The starting design was a helical minibinder of 69 residues that lay across strands and neighbouring loops of its target, a head-tail adaptor protein from Listeria.

Target sequence, possibly one domain of the protein: MPKVTTNSRKWKAEVMNRVQTIDNNDRPVTTYTFSRIAYYKTLGVTSTEKYQSAKESSEVVKRINIALDNRINTKDFGIRIGEQMYNIERIWTDDDQREMELSLSYVD

Starting binder sequence: DEEEEEELEFLIPRAAQYLILYIEEGGSADWREDFRFGARIVRRLREKVPEDNELMRELLRILRRAERV

Predicted structure:
Amino acid sequence: MPKVTTNSRKWKAEVMNRVQTIDNNDRPVTTYTFSRIAYYKTLGVTSTEKYQSAKESSEVVKRINIALDNRINTKDFGIRIGEQMYNIERIWTDDDQREMELSLSYVD
Amino acid sequence: DEEEEEELEFLIPRAAQYLILYIEEGGSADWREDFRFGARIVRRLREKVPEDNELMRELLRILRRAERV
């Protein structure tokens, strides 16, 4: 992992695999395993987007821009920033600029 | 310009990420565009950031690793 000065933690997110398995009692268990680091830029979440997302799904609280990785989807992945886990509610990709935007909600 | 400087500080880790993705995937063809894109960003950064900058030096080391894959 390349070293970036005092600002590297500001931009570091962890892409986490969301893994569902069955325990010994046939109950589903969700776990998160580390996949890779993604350096992100925080994007604004407008009041309109916040209200509309809450009506349709979990409330989007953060939107980030990362390098394009078409393997990432909303079902099989989550994002961890610091100690906070996030669900990925929406993905928008820009193939020409090779980047993507992730709309994130809290994992309870 | 503080906004431009902040943008440049972000581009260094972004370029490193593209190059590291290529390195970690063994230089496979599926990730060759990541190498090209990362290298393009490095070229832009070299126009504006001195090569004796500590972050730029580390980025150039990563570029050289990617070129040897």

All structures and binding outcomes here were computed, and none was measured by experiment.

Helix 1 supplied most of the interface. Binder F10 rested against target W11, Y40 and K41, while binder R14 hydrogen-bonded to target N65 and formed a salt bridge with target E99. Binder Q17 and Y18 hydrogen-bonded to the target backbone at Y39 and R98, respectively. Helix 2 met target R71, Q97 and R98, and helix 3 touched the target's N-terminal loop. Each round mutated the best design so far, called the reference.

## Round 1: positions 6 and 13

The first variant carried E to D at position 6 and P to Y at position 13; predicted affinity increased relative to the starting design. Binder Y13 kept the proline's contacts with target W11 and Y39 and also reached V4 and S8, whereas binder D6 only grazed target K10. Tyrosine offers more surface and removes a proline from a helix, making it the likelier contributor, although neither mutation was tested alone. Both were carried forward.

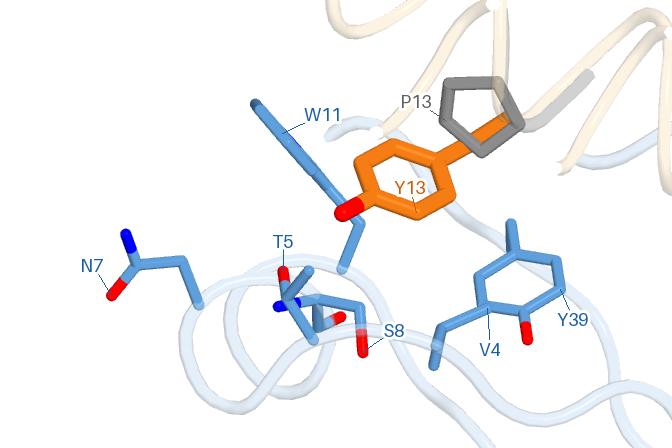
P to Y at position 13 near target V4, S8, W11 and Y39, with the old side chain gray, the new one orange and target residues blue. In every panel, a dashed line is a polar contact in that particular model; the description keeps to bonds found in a majority of the models.

## Round 2: positions 10 and 17

A variant with F to W at position 10 and Q to W at position 17 was built from the reference, and was predicted to be a far weaker binder. It could not be placed reliably on the target. Binder Q17 had hydrogen-bonded to the backbone of target I37 and Y39, where a bulky indole may fit poorly. Neither mutation was kept.

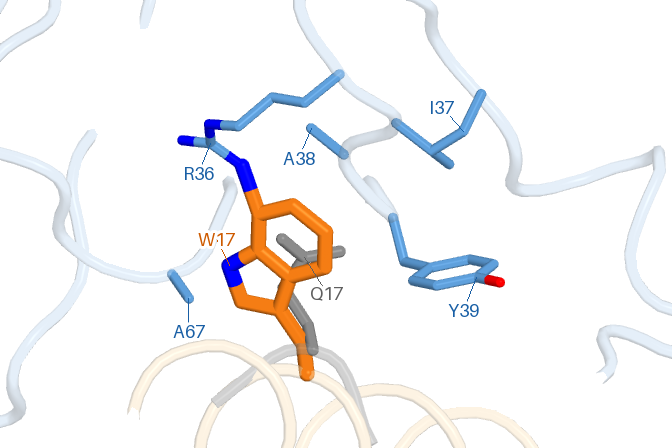
Q to W at position 17, beside target I37, A38, Y39 and A67.

## Round 3: positions 17, 31 and 34

Following Q to A at position 17, W to Y at position 31 and D to Y at position 34, the design was predicted to bind more weakly. Binder A17 lost the hydrogen bonds to the target backbone, and Y31 lost contact with target R71. Binder Y34 traded a salt bridge with target R98 for packing there and a hydrogen bond to the backbone of target L68. The binder also shifted, obscuring which loss mattered most, and the reference stood.

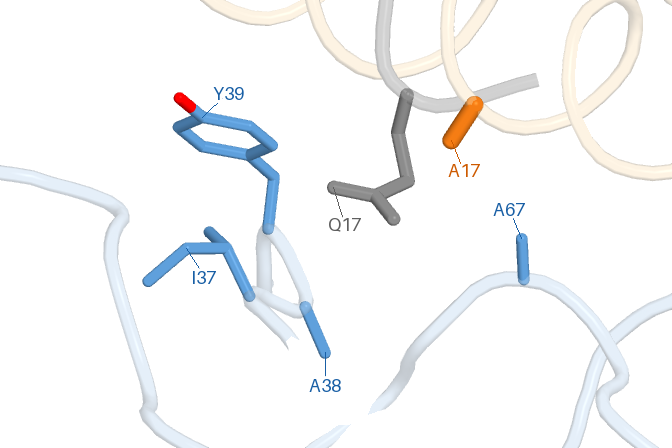
Q to A at position 17, beside target I37, A38, Y39 and A67.

## Round 4: positions 13 and 20

Y to F at position 13 and I to R at position 20 were tried; modelled binding dropped. Without the hydroxyl, binder F13 still met target S8, W11 and Y39 but no longer V4. Binder R20 lost the isoleucine's contact with target P2. Both mutations may have loosened the hold on the target's N-terminal loop, and both were discarded.

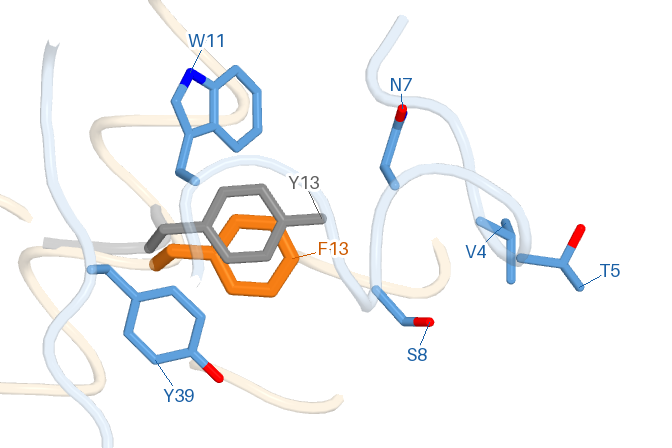
Y to F at position 13, near target V4, S8, W11 and Y39.

## Round 5: positions 10, 33 and 54

This variant carried F to W at position 10, E to D at position 33 and E to N at position 54; predicted affinity roughly matched the reference, which was retained. Binder W10 kept target W11 and K41 but lost Y40. Binder D33 still lay against target R98, and position 54 stayed off the interface. Tryptophan thus seemed tolerable at position 10, pointing to W17 as the likelier problem in round 2.

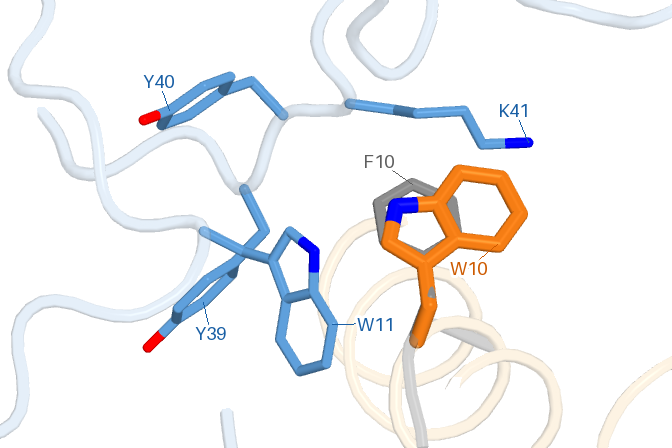
F to W at position 10, near target W11, Y40 and K41.

## Round 6: positions 10 and 17

The variant with F to Y at position 10 and Q to S at position 17 was computed to be the weaker binder and was set aside. Binder Y10 preserved the phenylalanine's contacts, but S17 only brushed target Y39 and A67, and the binder shifted. Serine, like alanine, was probably too short to anchor it to the target backbone.

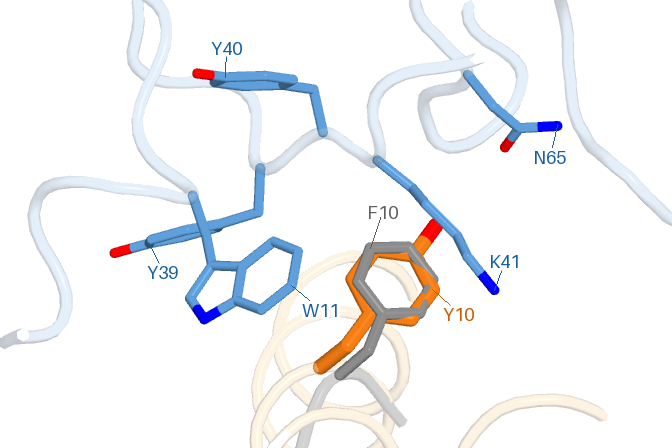
F to Y at position 10, near target W11, Y40 and K41.

## Round 7: positions 13, 14 and 58

Following Y to M at position 13, R to V at position 14 and E to Y at position 58, the design was expected to bind far more weakly. No dependable arrangement of the complex emerged. Valine cannot reproduce binder R14's polar bonds to target N65 and E99, a plausible cause, but the Y13 ring was removed too. The reference was unchanged.

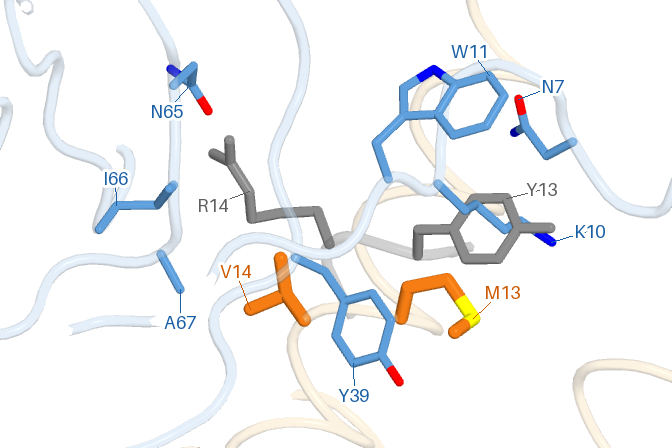
Y to M at position 13 and R to V at position 14, near target W11, Y39, N65 and A67.

## Round 8: positions 14 and 34

R to L at position 14 and D to F at position 34 were tried; modelled binding fell sharply, and the binder's placement became uncertain. The old side chains had formed salt bridges with target E99 and R98, respectively. Hydrophobic replacements presumably left those charges poorly matched, and neither was kept.

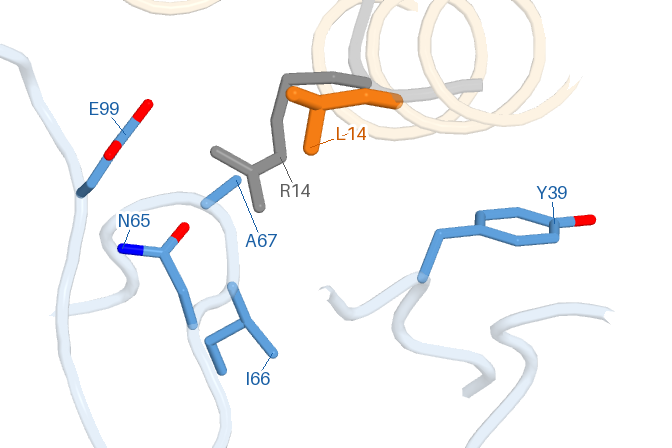
R to L at position 14, near target N65, I66, A67 and E99.

## Round 9: positions 25 and 37

The binder received E to Q at position 25 and F to Y at position 37; predicted affinity decreased. Neutral Q25 gave up the salt bridge with target R71, while binder Y37 touched target R98 but no longer Q97. Either loss could have contributed, and the reference stood.

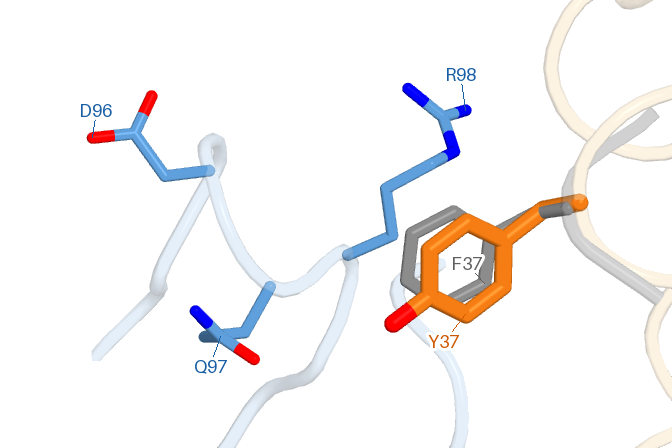
F to Y at position 37, near target D96, Q97 and R98.

## Round 10: position 17

A variant with only Q to D at position 17 was built from the reference. It was predicted to be the stronger binder and became the new reference. Binder D17 lost the hydrogen bond to the backbone of target I37, kept the one to Y39 and settled against A38. Elsewhere, binder L8 and P50 gained contact with target P2 and M1. A short carboxylate may be well placed to accept a hydrogen bond from this strand, with less flexibility to lose than glutamine.

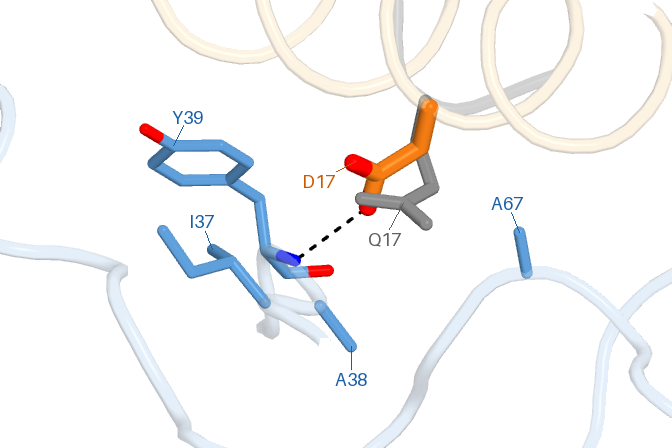
Q to D at position 17, beside target I37, A38, Y39 and A67.

## Round 11: position 48

Following K to L at position 48, the design was predicted to bind about as strongly as before, and the mutation was not adopted. Neither side chain consistently touched the target. The new contacts of binder L8 and P50 disappeared without evident cost, suggesting that they had added little in round 10.

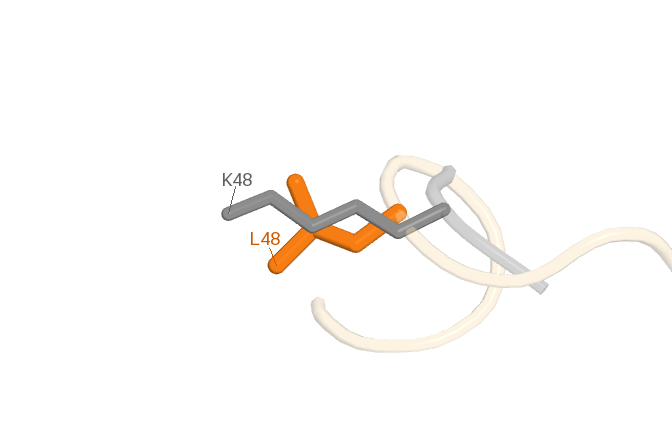
K to L at position 48, with no target residue near enough to draw.

## Round 12: positions 17 and 31

D to E at position 17 and W to Y at position 31 were tried; modelled binding dropped steeply, and both were discarded. Binder E17 kept the backbone hydrogen bond to target Y39 and even added a salt bridge with R36, while binder Y31 only skimmed target R71, where tryptophan had packed. These contacts did not explain so large a drop.

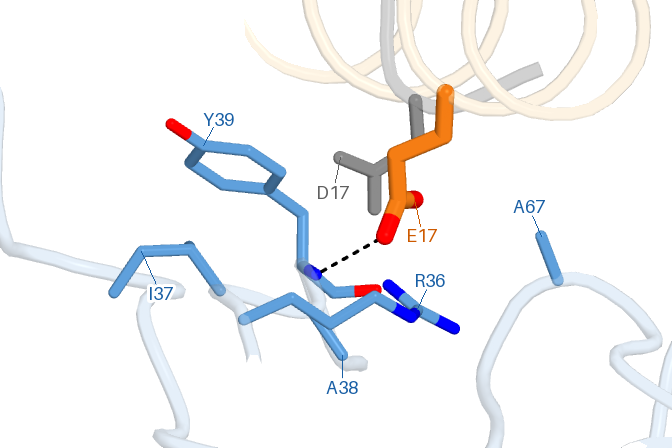
D to E at position 17, beside target R36, A38, Y39 and A67.

## Round 13: positions 17, 20 and 53

This variant carried D to Q at position 17, I to R at position 20 and N to D at position 53; predicted affinity decreased greatly. Binder Q17 still bonded to the backbone of target Y39, R20 found no lasting partner, and D53 lost faint contacts with target P2 and V4. Reversing round 10 probably contributed, but the contacts left the size of the loss unexplained. The reference was retained.

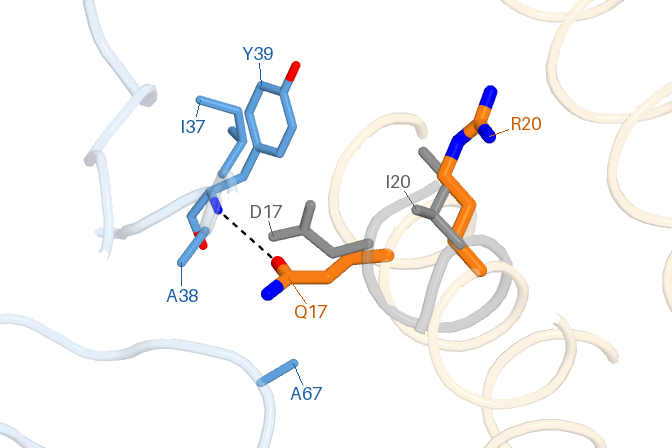
D to Q at position 17 and I to R at position 20, with target I37, A38, Y39 and A67.

## Round 14: positions 10 and 12

The variant with F to Q at position 10 and I to F at position 12 was computed to be a much weaker binder, with no trustworthy placement, and was dropped. Binder I12 had made no regular target contact, whereas F10 had lain against target W11, Y40 and K41. Losing that ring was the likelier cause, though F12 could have disturbed the binder's own fold.

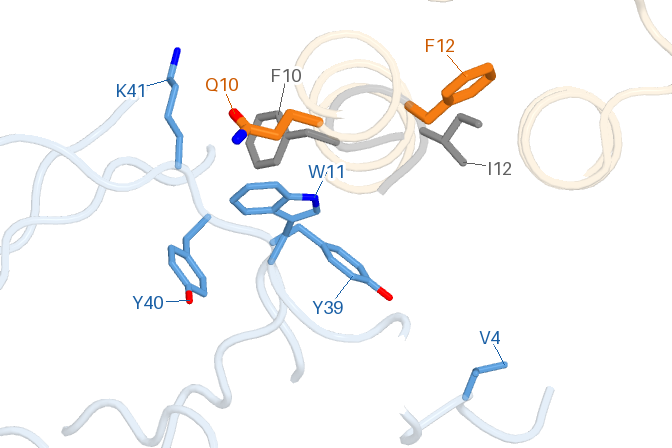
F to Q at position 10 and I to F at position 12, with target V4, W11, Y40 and K41.

## Round 15: positions 31 and 34

Following W to Y at position 31 and D to T at position 34, the design was predicted to bind more strongly, and both mutations were carried forward. Binder T34 replaced the salt bridge to target R98 with a hydrogen bond. Binder Y31 lightly touched target D69, N70 and R71, and binder L21 gained contact with target D69. Because Y31 had also appeared in variants that fared worse, the gain may have depended on its pairing with the small, polar threonine.

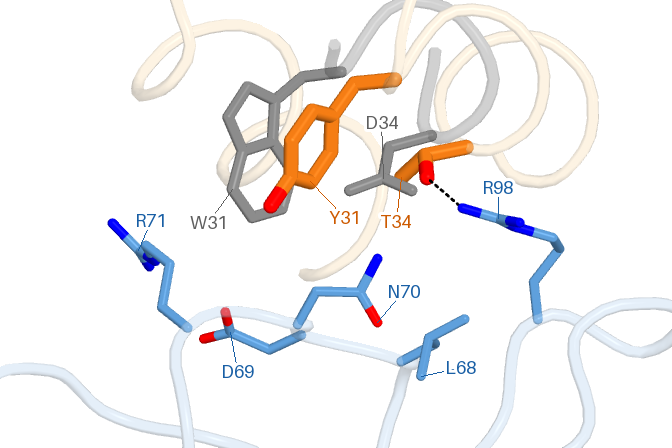
W to Y at position 31 and D to T at position 34, near target D69, N70, R71 and R98.

## Round 16: positions 22, 33 and 37

Y to A at position 22, E to A at position 33 and F to Q at position 37 were tried; modelled binding rose, and all three entered the reference. Binder Q37 kept the packing against target Q97 and R98 and added a hydrogen bond to the Q97 backbone, which phenylalanine's ring could not supply. Binder A33 still touched target R98, position 22 remained off the interface, and binder E25 lost its salt bridge with target R71. The new hydrogen bond was a plausible source of the gain, but was not isolated.

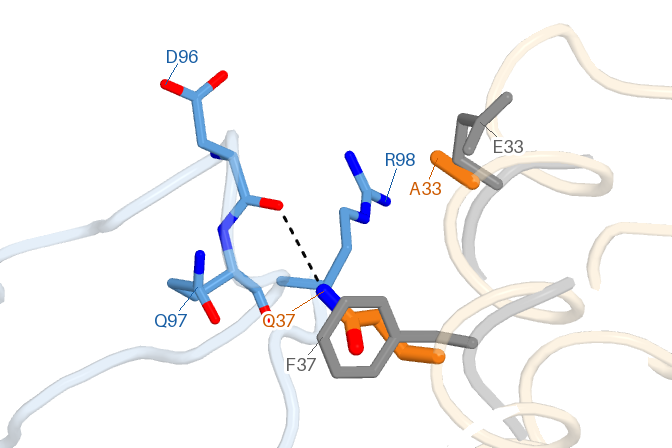
F to Q at position 37 and E to A at position 33, near target D96, Q97 and R98.

## Round 17: positions 5, 14 and 33

The binder received E to M at position 5, R to T at position 14 and A to Q at position 33; predicted affinity decreased, and none was kept. Binder M5 lost contact with target P2, while Q33 still met target R98. Binder T14 lost the arginine's whole network with target Y39, N65, I66, A67 and E99, probably the main cost.

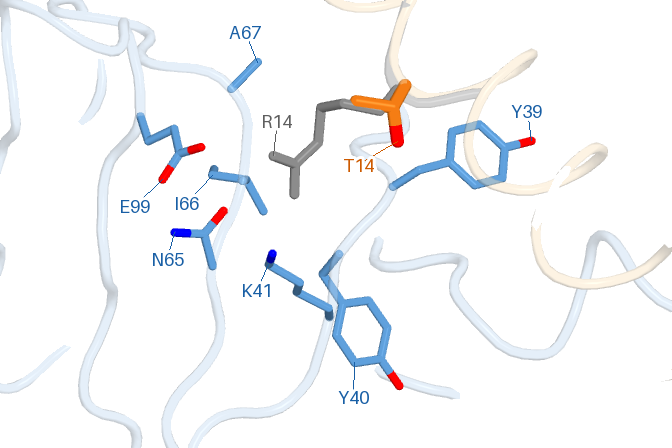
R to T at position 14, near target Y39, N65, I66, A67 and E99.

## The resulting design

The best design came from round 16. It had a confidently modelled interface and was predicted to bind far better than the start, from which it differed by D6, Y13, D17, A22, Y31, A33, T34 and Q37.

Final binder sequence: DEEEEDELEFLIYRAADYLILAIEEGGSADYRATFRQGARIVRRLREKVPEDNELMRELLRILRRAERV

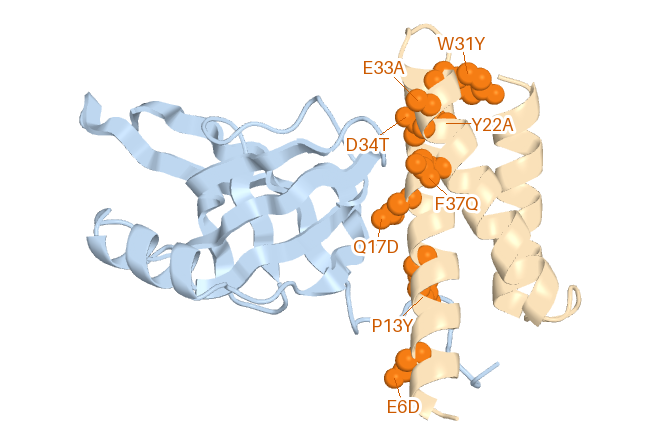
The final complex, with the target pale blue, the binder pale orange and side chains that differ from the start as orange spheres.

The predictions favored an interface carried by binder helix 1: an aromatic ring at position 10 against target W11 and K41, tyrosine at 13 against target W11 and Y39, and arginine at 14 reaching target N65 and E99. Aspartate at 17, bonded to the backbone of target Y39, was the only gain shown by a single mutation. Binder Y18 also held the target backbone but was never varied. On helix 2, the favored designs met target Q97 and R98 with neutral polar side chains, threonine at 34 (alongside tyrosine at 31) and glutamine at 37.

The changes to avoid, inferred from combined mutations, were replacing R14, removing the ring at 10, placing a tiny or bulky residue at 17 or lengthening its aspartate, and introducing arginine at 20 or an aromatic residue at 34.